Interviewer: The target is the bacterial PTS IIA-like nitrogen-regulatory protein PtsN: MNVRELMPPELVKLELRGRTKDEVMEELASLVKGAGLLEDLGGYMEALRDREAQGSTWVGMGIAIPHGKCRHVISPFVAFGRSPGGVDWDSLDGEMAHLVFMIGVPEEGAVNEHLKILQVLSRRLVDDAVRRSLLGASSPQEVLGILEG

The starting design is a 93-residue minibinder: GIKFKPKKVAKKKVKKLVKKHPKKVKYALNLLKAKVKKVRLKLKGKSEKAVDKEIETGYEETVEIAAGFFESKEDQDRIEVFLQIPLKKILNA

Computed backbone of the complex, before any changes:
């Protein structure tokens, strides 16, 4: 599986404007809606909030991976946003999220497709050099190149 | 309760993983601990069944994220077996 196939350049936001978790999720979801990969922004936001209510999607290393299964997702996607100042993602120790990867999968898609996407992202993101490069990237194409390897 | 899949992974090889990849193992442990603590805080005062169900909901994601830290299937199996040890203690407490 190649993350580049799931993340067209218009789903890359190099400088997030949102200051809260909900604002950042809505900011990224609006990019996805604008790219034609969501039928209903509100329905997808509800799926994201339902998943967050089960426990924060903060994964350590300055990374959050909000995600949701939703019938309004047209095809699987990954959206990326960067926040230099960090966003509170309800981590237990107050660590902030600087890199946000938002995953959407159709409800009728392959079983556990979101788990496969989570695994693939984690393989790249556990590398300190990859995270440093993402923090310094200056274009969506550079982000995609870093995630490819 | 959570159904733990048996893995044919020697205890010696699990310890070797910790020595070889201490940072990745630490990230995986911290992820599991954070998920469990969040569930316990959220469901303080609720039944043991409700707490266990919520921990089970997050466990597959935790394992998949942690497995992703490792390139080989062998090390992915090792980290999954490793994480079962603290999780079983948590659920039995």
């Amino acid at each position: 599986m190649n993350v580049r196939e799931l993340m067209p350049p218009e789903l890359v936001k190099l400088e997030l404007r949102g200051r809260t978790k909900d604002e950042v999720m809505e900011e990224l979801a609006s990019l996805v809606k604008g790219a034609g990969l969501l039928e209903d922004l509100g329905g997808y936001m509800e799926a994201l909030r339902d998943r967050e209510a089960q426990g924060s999607t903060w994964v350590g290393m300055g990374i959050a991976i909000p995600h949701g299964k939703c019938r309004h997702v047209i095809s699987p996607f990954v959206a990326f946003g960067r926040s230099p100042g960090g966003v509170d993602w309800d981590s237990l120790d107050g660590e902030m999220a600087h890199l946000v990867f938002m995953i959407g999968v159709p409800e009728e898609g392959a079983v556990n497709e979101h788990l496969k996407i989570l695994q693939v992202l984690s393989r790249r993101l556990v590398d300190d050099a990859v995270r440093r490069s993402l923090l310094g990237a200056s274009s969506p194409q550079e982000v995609l190149g870093i995630l490819e390897g | 309760g959570i159904k733990f899949k048996p893995k044919k992974v020697a205890k010696k090889k699990v310890k070797k993983l910790v020595k070889k990849h201490p940072k990745k193992v630490k990230y995986a442990l911290n992820l599991l601990k954070a998920k469990v603590k969040k569930v316990r805080l959220k469901l303080k005062g609720k039944s043991e069944k409700a707490v266990d169900k919520e921990i089970e909901t997050g466990y597959e994601e935790t394992v998949e994220i942690a497995a992703g830290f490792f390139e080989s299937k062998e090390d992915q199996d090792r980290i999954e077996v490793f994480l079962q040890i603290p999780l079983k203690k948590i659920l039995n407490a």

Where do they meet?

Designer: Binder helix 2 lies along the target's loops around V59 and L92. Helix 3 faces target R51, H67 and the helical stretch from L115 to V126. All structures and binding outcomes here come from computation, and none is measured.

Interviewer: Each mutant is compared with the parent, the best design so far. What does E54A do? That helix 3 glutamate grazes target A53 and Q54.

Designer: It is expected to help, and this mutant becomes the parent. Alanine rests against target Q54, suggesting that a small, uncharged residue fits better. Binder Y27 and K42 gain hydrogen bonds to the target backbone, while helix 2 loses contact with target V126 and D128.

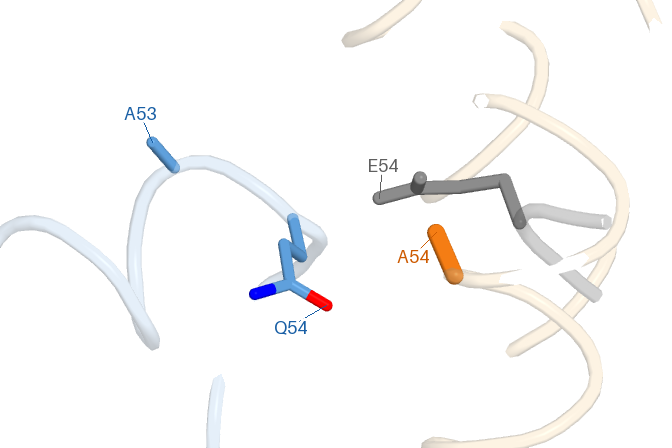
Binder E54A, with the old side chain gray, the new one orange, and target A53 and Q54 blue. Throughout, dashed lines are the polar contacts of just the one model drawn; the text counts only contacts that most of the models share.

Interviewer: And V39S+E60Y? The valine lightly touches target Q54, and the glutamate L115.

Designer: Predicted binding is greatly reduced. No reliable bound arrangement emerges, so I cannot say which mutation is responsible.

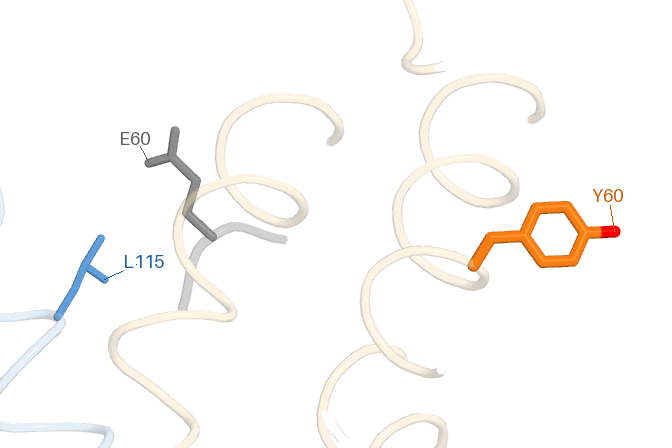
Binder E60Y, drawn on the parent's pose beside target L115.

Interviewer: What about L31R+F69L? The leucine sits against target V59, the phenylalanine against V126.

Designer: The predicted effect is strongly negative, again with the binder's placement uncertain. A charge on a hydrophobic patch could be costly, as could losing the ring, but the pair does not separate them.

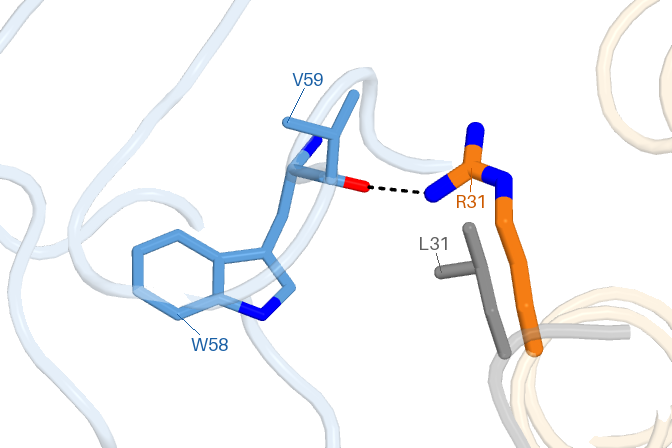
Binder L31R with target W58 and V59.

Interviewer: Suppose F69I alone changes that contact with target V126?

Designer: It is expected to hurt. Isoleucine still reaches V126, but helix 2 loses contacts with target W58, D90 and L92. Perhaps replacing a flat ring with a branched chain shifts the binder.

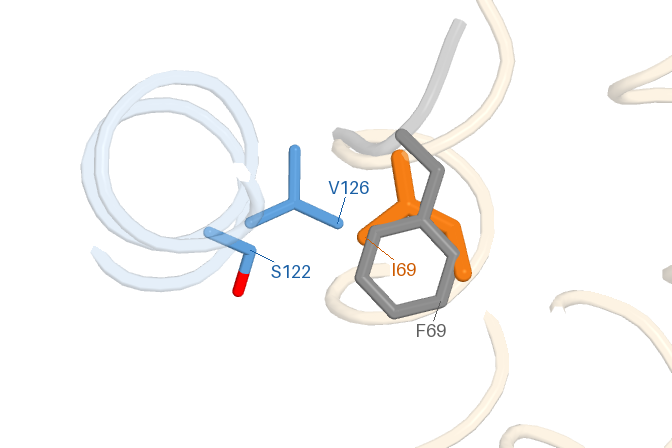
Binder F69I with target S122 and V126.

Interviewer: Binder K35 hydrogen-bonds to the backbone of target S56 and W58, but lies near the positive R51. How does K35W fare?

Designer: Predicted binding is reduced. Tryptophan lies against target R51, Q54 and G55 without making those bonds, which probably outweigh the lysine's charge repulsion.

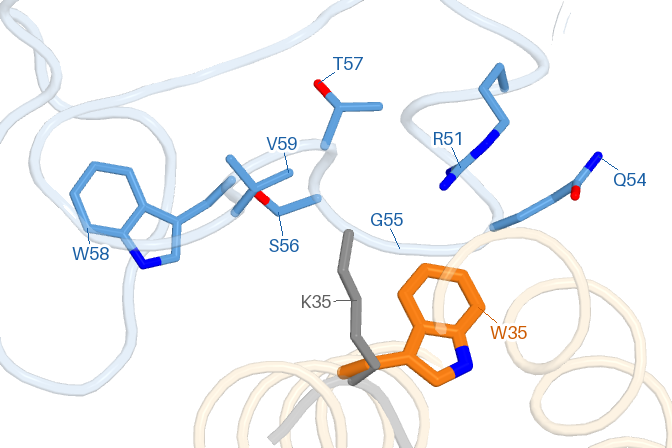
Binder K35W with target R51 and Q54 through V59.

Interviewer: And Y27M? This helix 2 tyrosine leans on target M61 and hydrogen-bonds to the backbone of V59 and M61.

Designer: Predicted binding is essentially unchanged, so the parent stays. Methionine keeps the M61 contact without the hydrogen bonds, suggesting that hydrophobic contact suffices.

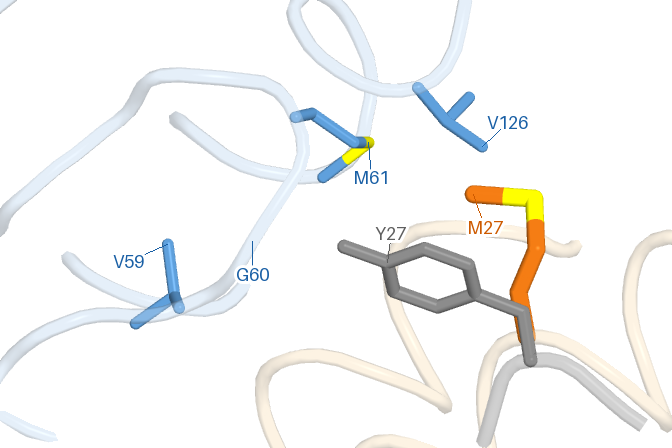
Binder Y27M with target V59, G60, M61 and V126.

Interviewer: On helix 4, binder Q76 only brushes target Q119 and R123. What of Q76Y?

Designer: It is expected to hurt badly. Tyrosine just grazes Q119, while binder K35 and K37 lose contacts with the target loops. The bulky ring may disturb the binder's seating, though its own contacts do not explain so large an effect.

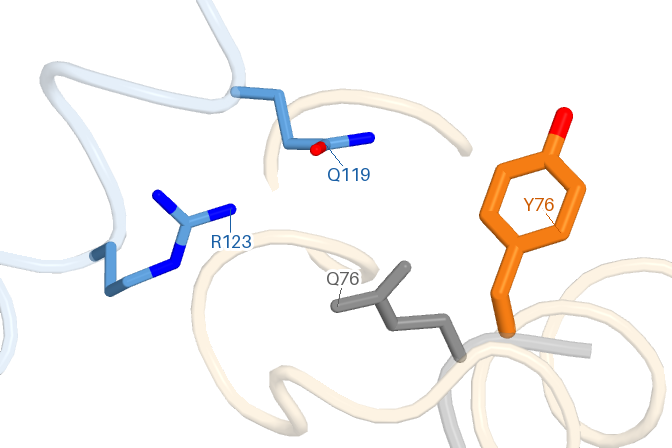
Binder Q76Y with target Q119 and R123.

Interviewer: What happens with E64L? The glutamate rests on target L115 and hydrogen-bonds to Q119.

Designer: The predicted effect is large and negative. Leucine keeps the L115 contact but loses the bond, and binder T57 and E61 lose packing against target R51 and L118, respectively. Its branched bulk may fit poorly between the helices.

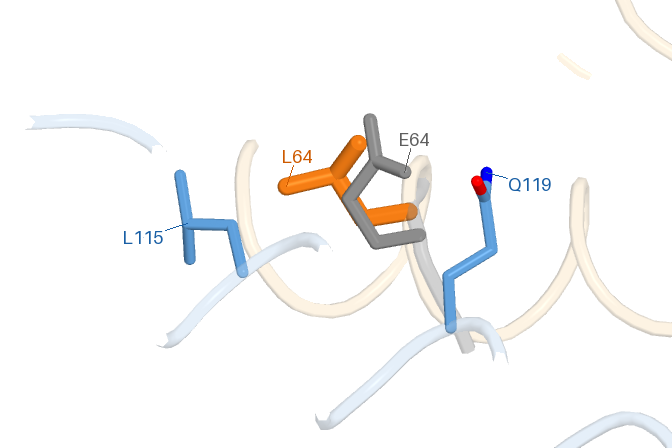
Binder E64L with target L115 and Q119.

Interviewer: Back at the ring touching target V126, what does F69V do?

Designer: Predicted binding is reduced. Valine still meets V126, yet the same loop contacts disappear as with isoleucine. Hydrophobicity alone seems insufficient, and both replacements branch close to the backbone, which suits helices poorly.

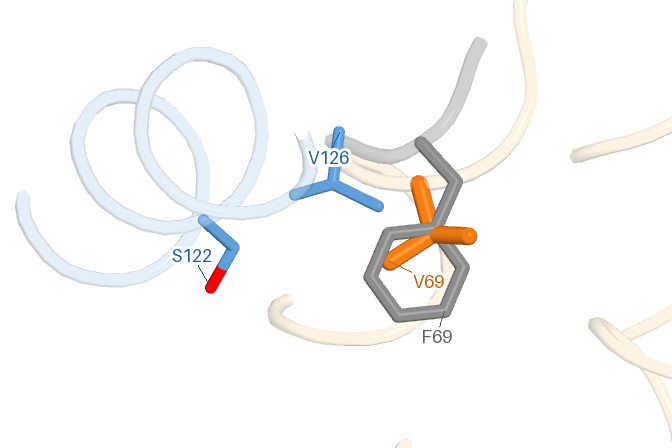
Binder F69V with target S122 and V126.

Interviewer: And G58N+E64A? The glycine has no steady partner, while the glutamate contacts target L115 and Q119.

Designer: Predicted binding is improved, and both mutations carry forward. Asparagine hydrogen-bonds to target R51 and the Q54 backbone, and binder L43 and T57 also settle against Q54. Alanine keeps the L115 contact without leucine's bulk. The bond to Q119 therefore looks dispensable in this pairing, but neither mutation can take the credit alone.

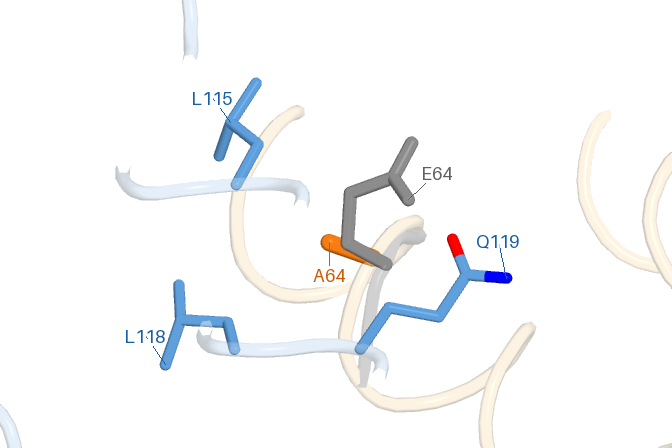
Binder E64A with target L115, L118 and Q119.

Interviewer: Binder K38 meets target D90 through packing, a salt bridge and a bond to its backbone. What about K38G?

Designer: The predicted effect is about neutral, and the parent stays. Glycine only skims target L92, and binder K42 also loses its bridge to D90. These charge pairs may contribute little because water competes for them.

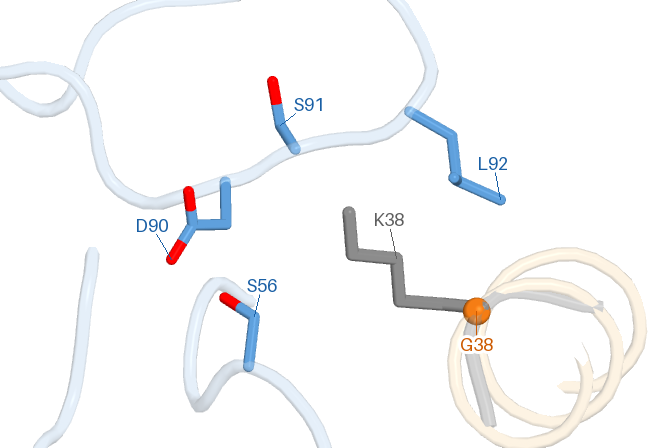
Binder K38G with target S56, D90, S91 and L92.

Interviewer: How about G68E, where the glycine lightly contacts target Q119, S122 and R123?

Designer: That is expected to hurt. Glutamate presses against those residues and forms a salt bridge with R123, but packing is lost at target Q54 and H67. The added side chain may push helix 3 out of position.

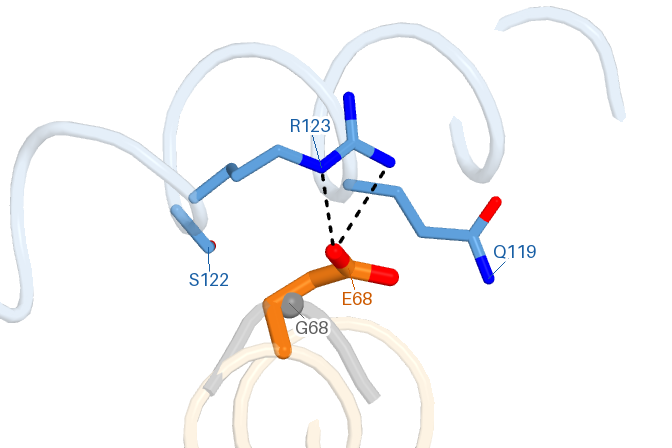
Binder G68E with target Q119, S122 and R123.

Interviewer: And P86N, at a helix 4 proline with no steady target contact?

Designer: The predicted effect is positive, making this the new parent. Asparagine has no steady partner either, so contacts do not explain it. Proline lacks the backbone hydrogen that helices use for bonding, so replacing it may steady the fold.

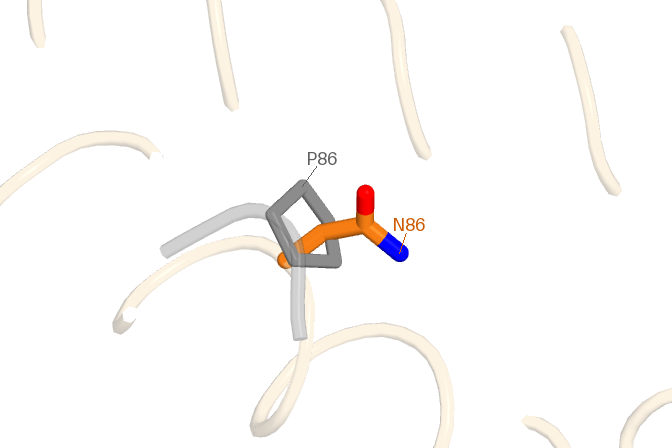
Binder P86N, with no target residue close enough to draw.

Interviewer: What does K38M+K42L do? Both lysines pair with target D90. The second also touches target A53, bonds to the E52 backbone and sits near the positive K21.

Designer: It leaves predicted binding about unchanged and is not kept. Methionine lies against target G55, S56 and L92, while leucine skims E52 through G55. New packing and less repulsion may offset the lost polar contacts.

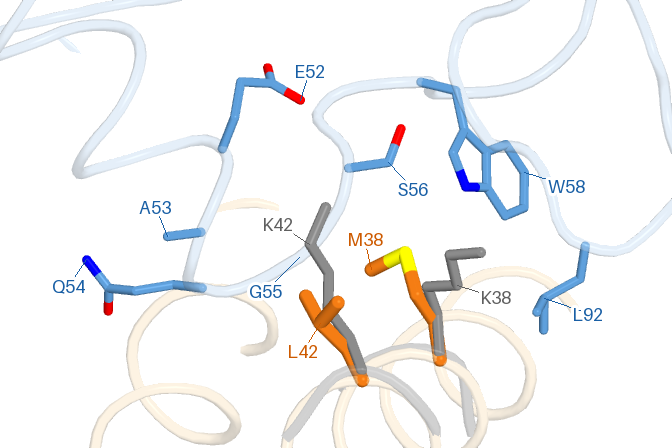
Binder K38M+K42L with target E52 through S56, W58 and L92.

Interviewer: And Y27F, at the tyrosine that bonds to the backbone of target V59 and M61?

Designer: The predicted effect is roughly neutral, so tyrosine stays. Phenylalanine rests on target G60 and M61. As with methionine, the hydroxyl appears optional.

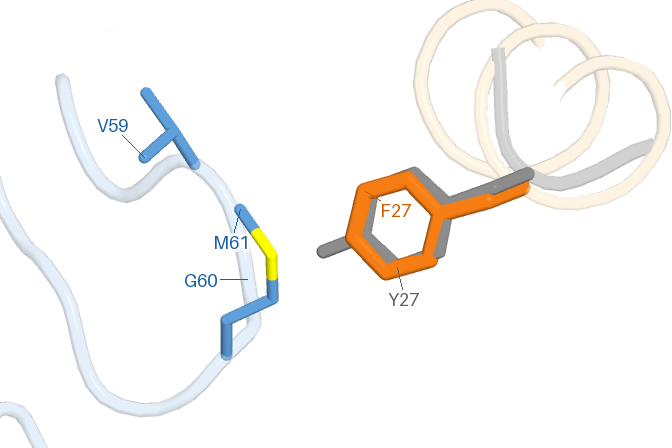
Binder Y27F with target V59, G60 and M61.

Interviewer: What if K38A shortens the lysine that pairs with target D90?

Designer: Predicted binding is effectively unchanged, and the parent is retained. Alanine touches target L92 and the bridges to D90 vanish, again suggesting a tolerant position.

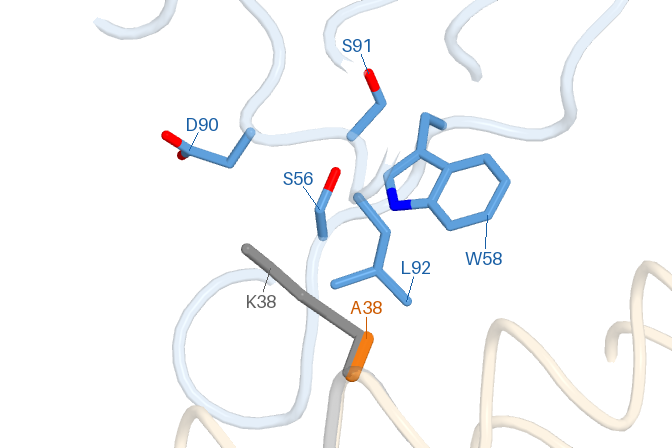
Binder K38A with target S56, W58, D90, S91 and L92.

Interviewer: Which design comes out best overall?

Designer: The one carrying E54A+G58N+E64A+P86N, whose predicted binding is greatly improved over the start: GIKFKPKKVAKKKVKKLVKKHPKKVKYALNLLKAKVKKVRLKLKGKSEKAVDKAIETNYEETVAIAAGFFESKEDQDRIEVFLQINLKKILNA

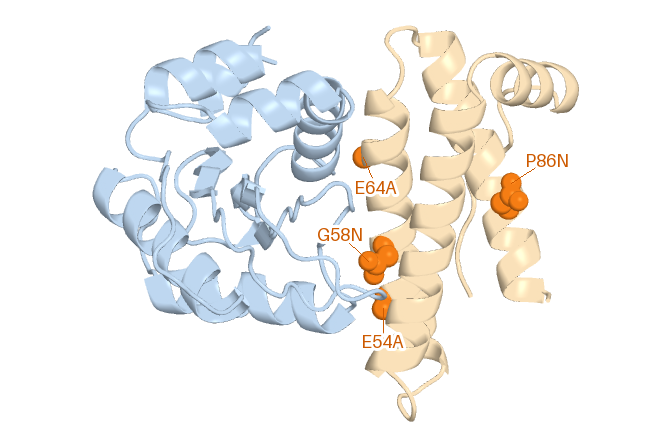
The final complex, with the target pale blue, the binder pale orange and the mutated side chains as orange spheres.

Interviewer: So what does PtsN want from a binder?

Designer: The predictions favor hydrophobic contact from binder F69 to target V126, from an aromatic residue or methionine at 27 to target M61, and probably from L31 to target V59. They favor polar contact from binder K35 to the target's loop backbone, alanine at 54, and N58 together with A64. Binder E61 pairs with target R51 and H67, though no mutant tests it.

Binder position 38 is tolerant, and asparagine is preferred to proline at 86. The predictions argue against tryptophan at 35, leucine at 64, glutamate at 68, isoleucine or valine at 69, and tyrosine at 76. Each of these costs modelled contacts elsewhere, so judge a side chain by how the whole interface sits.